# Shaping a minibinder for a YwqJ-like deaminase

A tyrosine sits at the end of a helix in the YwqJ-like deaminase of Bacillus pumilus, its broad ring surrounded by greasy side chains and, farther out, arginines. Our starting minibinder, a helical protein of 63 residues, lies across this surface. All structures and outcomes here are computational: a prediction, not an assay, decides each verdict.

Target sequence: MGATETGKRIDYLRNKYGTISSKELNERINLRGETMKELNKLKDSGISKKKMGPAFAGVYDKQTGKYSYAINDYDGKLPDFHPLINAKYDKMPKEVIDSYTFTKGAGSHAEVIALNKALKANPDASLDNFILNVVRTGQSRVKSAGMMFPRCPHCAYLTDGSKIITEVPKNVK

Starting binder: SMALDFYRKMKKLGASIYSIANMIEFNLAIAMLTDDEFDMMVSKMAKGDKDKLLAKIDRDMKQ

The predicted pose of the binder on its target:
């Protein structure tokens, strides 16, 4: 029993987050690092804040060890999606479609675009091959670079099947 | 510790303590620590970062 302030804090964190294998934790930590490294490269490239947008995504393929990255696509034309993503688009329930009306840059399309790149690089993969990270690009001091960027309802549906490291897992055991 | 290494890695990459403290992986790494390991980790963090981390955890414990 953790009677100290430290013990209470650790007990709280264990109850909230559960446990994870060291292998998976290292994979997630590495994705975090590589995502930030690539975001920093993008910011150093001279890209404007407007063009870069608010979200940056990194995707790790557990099978190949490769990373894919993206920002939001603001052109309004859907990219050429891998068949798995197209199938989800075609099956998206009207309830999910209607649950979110703020589509331009409000959620995060970056994770869908990054996932699409990863699937095209490994076309026979299942969605559970991938770990996704979606972070803020640092448009303001309050929303600093590397902060978690929650998936919008549309993107959550489209990427369902992959693990996203920026959200607390539900029912962790 | 993995938690301290992760904190240092993210700081080097420009992440704020607010960002780090909200990262699931950081919280999972902390949750793996013993009480003594946790106290050691926070003693090696920047003082402002330590205070912000502890305040964030305490705030979250209140929900």
């Amino acid at each position: 029993m953790g009677a100290t302030e430290t013990g209470k804090r650790i007990d709280y964190l264990r109850n909230k987050y559960g446990t994870i294998s060291s292998k998976e934790l290292n994979e997630r930590i590495n994705l975090r690092g590589e995502t930030m490294k690539e975001l920093n490269k993008l910011k150093d490239s001279g890209i404007s804040k407007k063009k870069m947008g608010p979200a940056f995504a990194g995707v790790y393929d557990k099978q190949t060890g490769k990373y894919s990255y993206a920002i939001n696509d603001y052109d309004g034309k859907l990219p050429d999606f891998h068949p798995l993503i197209n199938a989800k688009y075609d099956k998206m329930p009207k309830e999910v479609i209607d649950s979110y009306t703020f589509t331009k840059g409000a959620g995060s399309h970056a994770e869908v675009i990054a996932l699409n790149k990863a699937l095209k690089a490994n076309p026979d993969a299942s969605l559970d091959n991938f770990i996704l990270n979606v972070v803020r690009t640092g448009q303001s001091r309050v929303k600093s670079a590397g902060m978690m960027f929650p998936r919008c309802p549309h993107c959550a549906y489209l990427t369902d099947g992959s693990k996203i490291i920026t959200e607390v897992p539900k029912n962790v055991k | 510790s993995m938690a301290l290494d992760f904190y240092r890695k993210m700081k080097k990459l420009g992440a704020s303590i607010y960002s780090i403290a909200n990262m699931i992986e950081f919280n999972l790494a902390i949750a793996m620590l013993t009480d003594d390991e946790f106290d050691m980790m926070v003693s090696k963090m920047a003082k402002g970062d330590k205070d912000k981390l502890l305040a964030k955890i305490d705030r979250d414990m209140k929900q």

Each trial makes one or more substitutions in the best design so far and is compared with it. Substitutions always refer to the binder.

## The flanks of the site

The first trial is L13Y. Binder L13, in the first helix, rests against target G33, M36 and K37, and its backbone hydrogen bonds to target N40. Predicted binding stays about the same, so the starting design stands. The tyrosine only grazes target G33, K37 and N40, which suggests that the leucine's snug fit is dispensable.

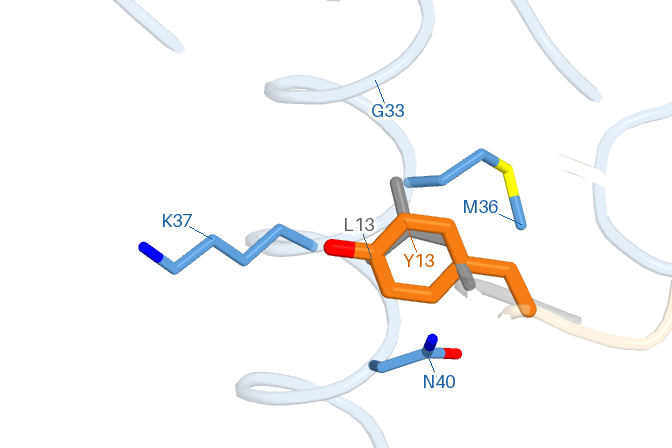
L13Y near target G33, M36, K37 and N40, with the old side chain in gray, the new one in orange and target residues in blue. The close-ups each come from a single predicted structure, whose polar contacts are dashed; the text goes by what most predictions agree on, which may be fewer bonds.

Next comes S19N/A31S. Binder S19 skims the target loop from S144 to M147, while binder A31 lies against target L13 and R14, with a backbone hydrogen bond to the arginine. The computed call is favorable, and this becomes the best design so far. Both new residues keep much the same contacts, and binder M10 gains one with target M36. Small polar side chains may suit these spots beside a loop backbone and an arginine, but neither substitution can be credited alone.

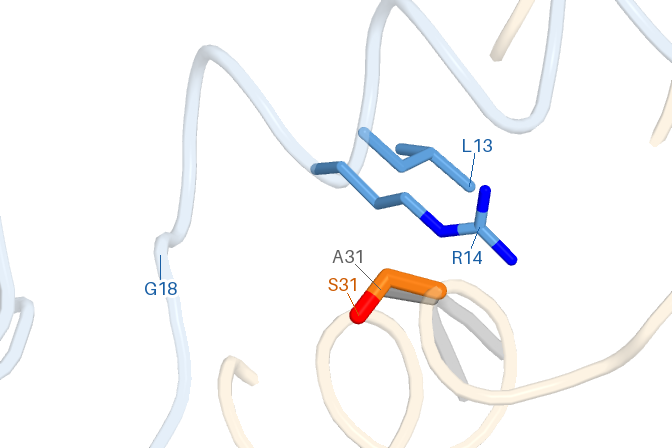
A31S beside target L13, R14 and G18.

L13V/D39Y pairs the first-helix leucine, against target G33, M36 and K37, with binder D39, which hydrogen bonds to target T6. Given these substitutions, the binder will likely bind far worse. Neither new residue holds a consistent contact, and binder E25 loses its salt bridge to target R28. Since tyrosine was tolerated at position 13, the lost aspartate is a suspect, though a β-branched valine could also unsettle the first helix.

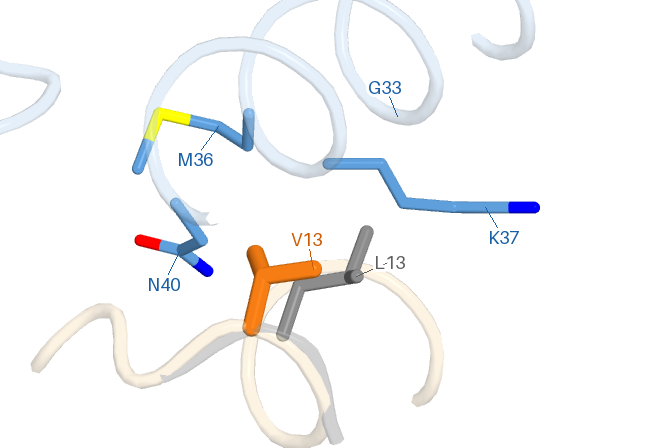
L13V near target G33, M36, K37 and N40.

## The central helix

E25I/M32I changes the binder's third helix, which runs through the middle of the site. Binder E25 forms salt bridges with target R28 and R32 and leans on target L25 and I29, while binder M32 brushes target R14, S22 and L25. In silico, the pair should lower affinity sharply. The binder settles in a different position, with its I25 out of contact and its I32 against target L25. Removing the charge that answers the arginines is a plausible cause, although it is not tested alone.

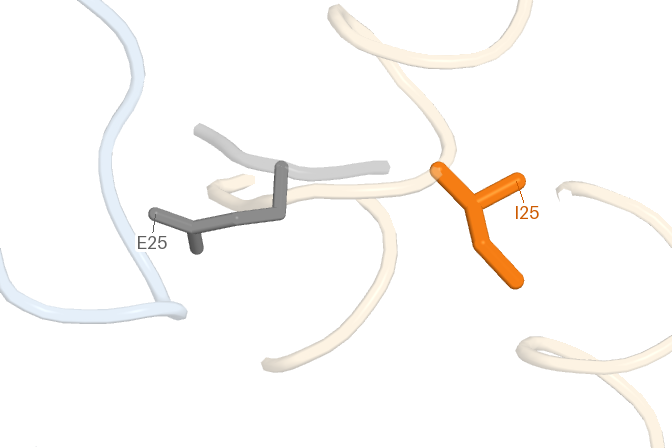
E25I, with the old binder laid onto the new pose and no target residue near enough to draw.

In L28G/S31T, binder L28 starts out nestled among target Y17, T19, I20, L25 and P169, and binder S31 lies against target L13 and R14. Predicted binding deteriorates greatly. The threonine keeps the serine's contacts and adds a hydrogen bond to the backbone of target G18, but the glycine hardly reaches target Y17 and I20. Glycine probably leaves the hydrophobic patch uncovered and makes the helix floppier.

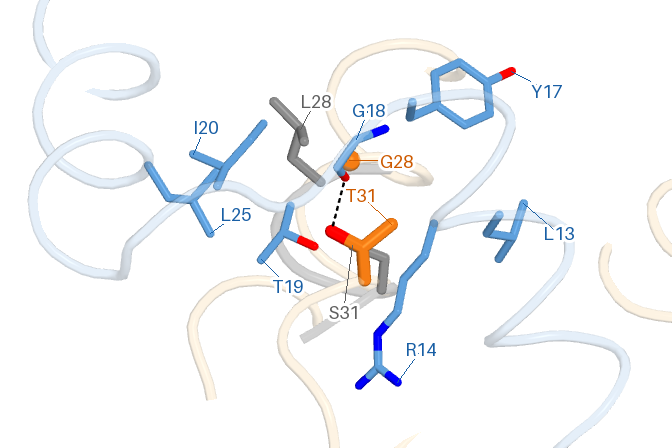
L28G/S31T among target L13, R14, Y17, G18, I20 and L25.

I30S replaces a binder isoleucine whose only target partner is L13. The computed verdict is strongly unfavorable, and the variant cannot be placed on the target with confidence. That is a large effect for a modest contact, so the isoleucine may also support the binder's own fold, a job too greasy for a small, polar serine.

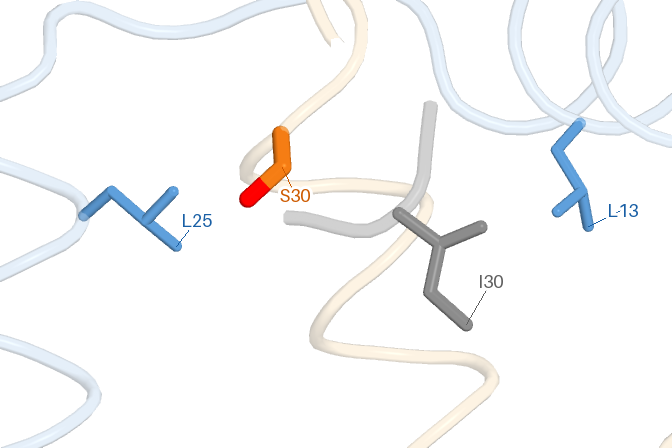
I30S near target L13 and L25, with the variant laid onto the earlier design's pose.

A29I/M32Q alters two lightly engaged residues: binder A29 grazes target L25, and binder M32 skims target R14, S22 and L25. With this pair, the design is expected to bind worse. The new isoleucine reaches target L25 and I29, and the glutamine makes only glancing contacts. Meanwhile binder M2 and E25 lose touch with target L25, so the added bulk may be displacing its neighbors.

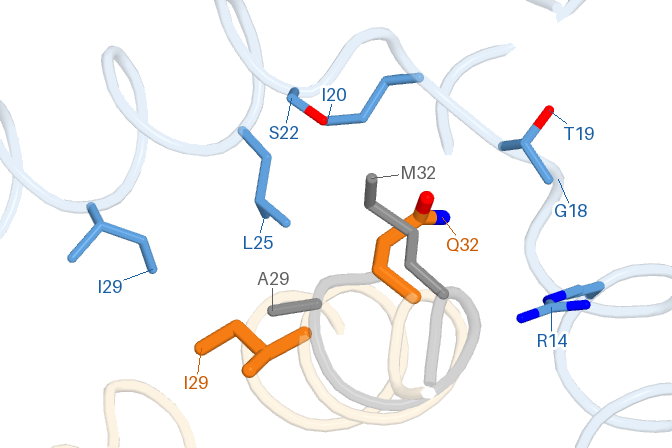
A29I/M32Q near target R14, G18, I20, S22, L25 and I29.

M32H/I57F changes the same loosely touching methionine along with binder I57, which rests on target R9 from the last helix. Modelled affinity falls steeply. The histidine remains marginal, the phenylalanine touches target R9 and L13, and binder D39 loses its packing against target T6. The contacts do little to explain so large a drop.

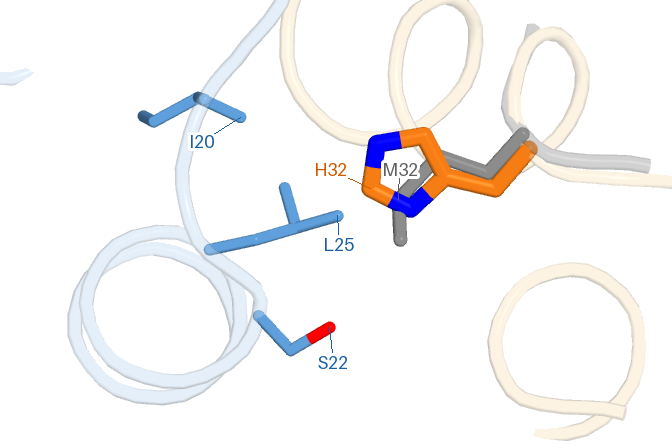
M32H near target I20, S22 and L25.

L28I swaps the binder leucine lying among target Y17, T19, I20, L25 and P169 for its isomer. Predicted binding improves, making this the best design so far. The isoleucine touches less of the target, concentrating on I20 and L25. As the only substitution, it earns the credit, perhaps because branching closer to the backbone fits these aliphatic partners more neatly.

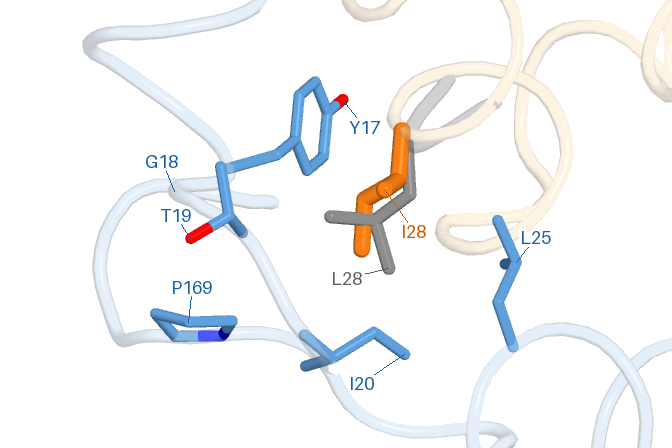
L28I among target Y17, I20, L25 and P169.

I28A/M32K takes on that isoleucine, against target I20 and L25, and binder M32, still skimming target R14, S22 and L25. The computed call is very unfavorable. The alanine retains both partners and the lysine hydrogen bonds to the backbone of target I20, but binder L13 slips away from target K37 and N40. Alanine likely buries too little surface, and a positive charge may be unwelcome near target R14. The trial cannot separate the two.

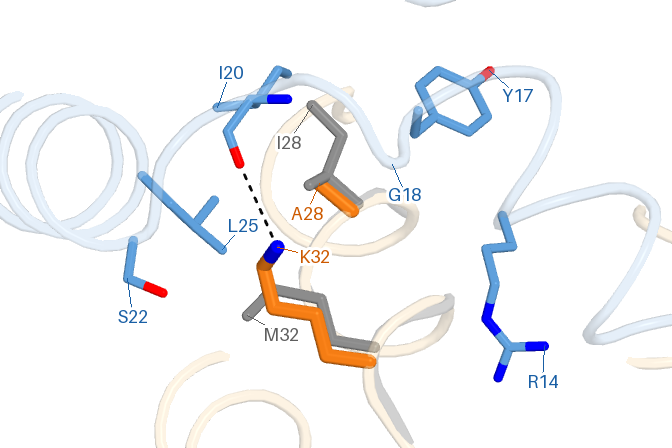
I28A/M32K near target R14, Y17, I20, S22 and L25.

## Outer contacts and the target's tyrosine

D35E/G48S lengthens a binder aspartate that lies against target T6 and replaces a glycine that has no regular partner. The binder will likely bind about as before, and the L28I design stays in place. The glutamate hydrogen bonds to target T4 and touches T6 and G7, while the serine stays clear. This edge seems to accept either acid.

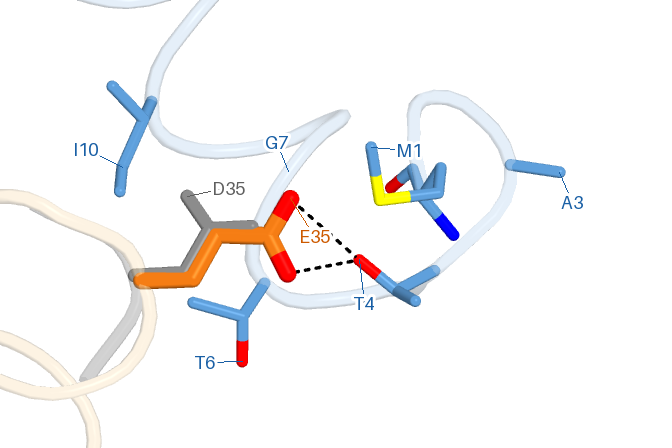
D35E near target T4, T6, G7 and I10.

In A15V/N27Q, binder A15 sits in a loop just within reach of target M36, and binder N27 lies against target Y17. In silico, affinity should hardly change, so the pair is not kept. The valine now meets target M36 as binder M10 lets go of it, and the glutamine spreads over target L13, Y17 and V168. The extra reach apparently adds little.

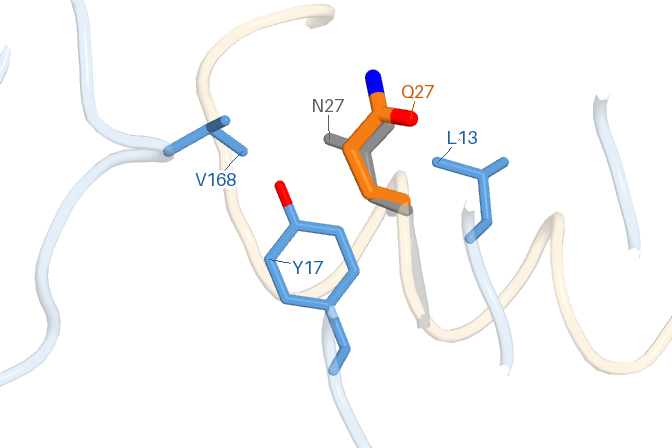
N27Q beside target L13, Y17 and V168.

I28D/K56Y puts an acid where binder I28 meets target I20 and L25, and a ring where binder K56 brushes target Y17. Predicted binding weakens drastically. The aspartate touches target Y17 and I20 and hydrogen bonds to the backbone of G18, but leaves L25, and the new tyrosine finds no partner. Burying a charge against hydrophobic residues probably costs more than a hydrogen bond repays, even with binder D60 gaining a salt bridge to target K16.

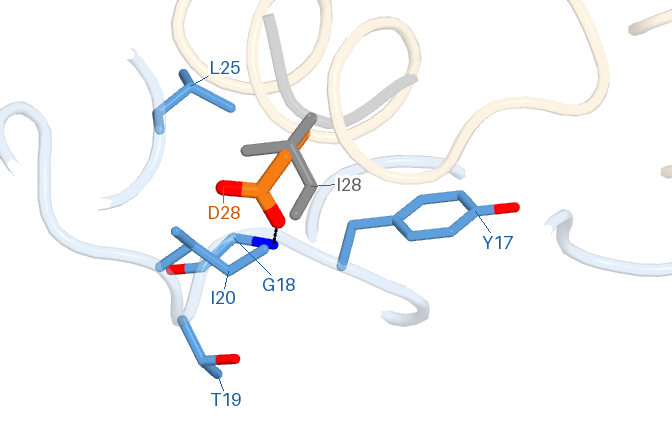
I28D among target Y17, G18, I20 and L25.

A15V/I24P again changes the binder alanine near target M36, now with binder I24, which opens the central helix against target Y17 and V168. The computed verdict is favorable, and this becomes the best design so far. The valine meets target M36, the proline lies against target Y17 and M148, and binder N19 and I28 close in on target G146 and Y17, respectively. Proline suits the start of a helix, and its ring can sit well against an aromatic. That makes it the likelier contributor, since A15V brought no gain alongside N27Q, but neither is tested alone.

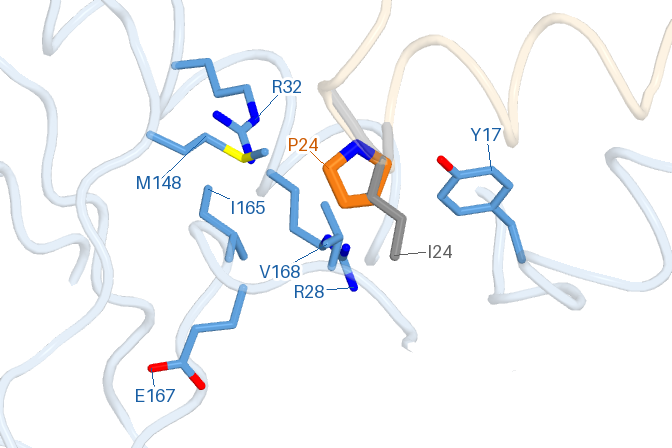
I24P near target Y17, R28, R32, M148 and V168.

## The rim and the hydrophobic patch

L33F/Q63N changes a binder loop leucine that grazes target I10 and R14, plus the terminal glutamine, which has no lasting contact. Binding is expected to be much the same, and the pair is set aside. Binder F33 hydrogen bonds to target R14 through its backbone, which needs no particular side chain, and binder N63 stays free.

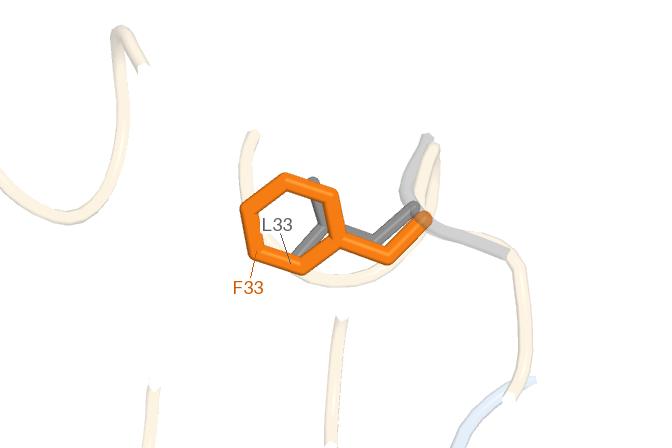
L33F, with no target residue near enough to draw.

N22D adds a charge where binder N22 lightly touches target Y17, M148 and V168. In silico, it should leave affinity about where it is, so the asparagine stays. The similarly shaped aspartate makes the same faint contacts and presumably remains exposed to water.

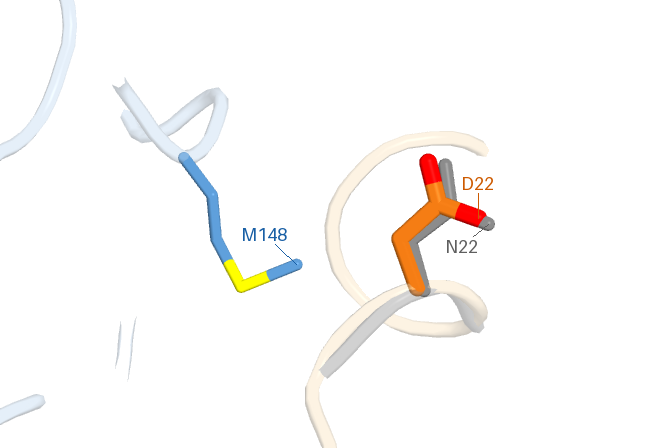
N22D near target M148.

M23L/I28F changes binder M23, which lies along target R32, and binder I28, now against target Y17, I20 and L25. Predicted binding deteriorates severely. The leucine keeps target R32 and the phenylalanine extends to target P169, but binder N19 loses a hydrogen bond it had been making to the backbone of target A145. The ring may be too bulky for this patch, though M23L could share the blame.

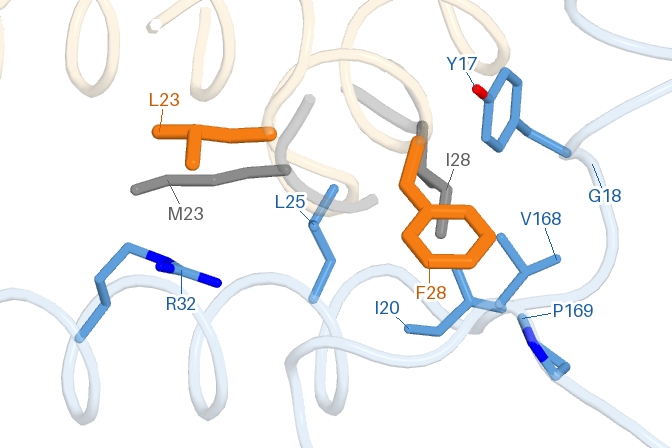
M23L/I28F among target Y17, I20, L25, R32, V168 and P169.

M61A trims a binder methionine that spreads over target K8, R9 and Y12. The computed call is neutral, and the methionine is retained. Alanine keeps only target Y12, suggesting that contact with those flexible, charged side chains contributes little.

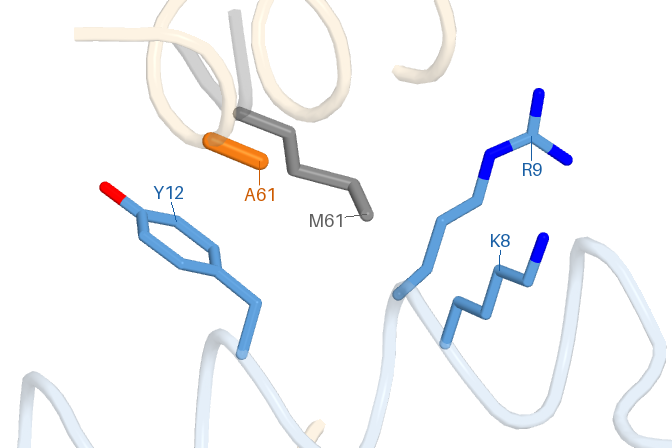
M61A near target K8, R9 and Y12.

## What this target wants

The best design overall carries A15V/S19N/I24P/L28I/A31S. It is predicted to bind far better than the starting binder, and its modelled interface is a confident one.

Final binder: SMALDFYRKMKKLGVSIYNIANMPEFNIAISMLTDDEFDMMVSKMAKGDKDKLLAKIDRDMKQ

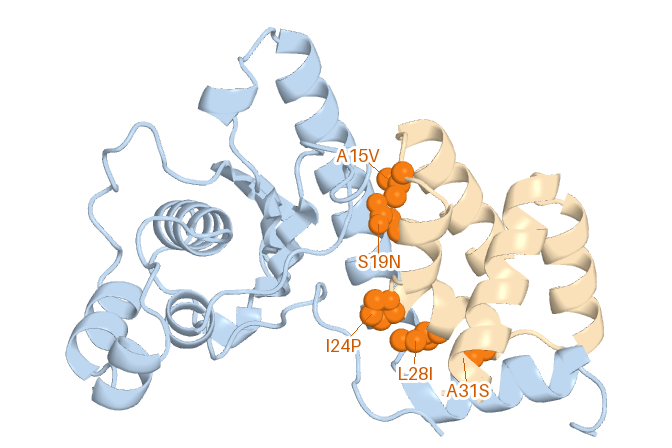
The final complex, with the target in pale blue, the binder in pale orange and the side chains that differ from the start as orange spheres.

The predictions favor an interface carried by the binder's central helix. Position 28 wants a medium-sized aliphatic side chain against target Y17, I20 and L25, with isoleucine ahead of leucine. Position 30 favors its hydrophobic isoleucine beside target L13, and position 25 appears to need an acid for target R28 and R32.

Other preferences come only from paired substitutions. They point to proline at binder position 24 against target Y17 and M148, valine at 15 against target M36, serine at 31 beside target R14, and asparagine at 19, which in the final model hydrogen bonds to target S144 and the backbone of A145. Binder D39, at target T6, also looks worth keeping.

The predictions argue against serine at binder position 30 and, less directly, against tiny, charged or aromatic residues at 28 and extra bulk at 29. Binder M32 is safest left alone, since every pair that replaced it fared worse. There is more freedom at binder positions 22, 33, 35 and 61, where the substitutions tried made little predicted difference.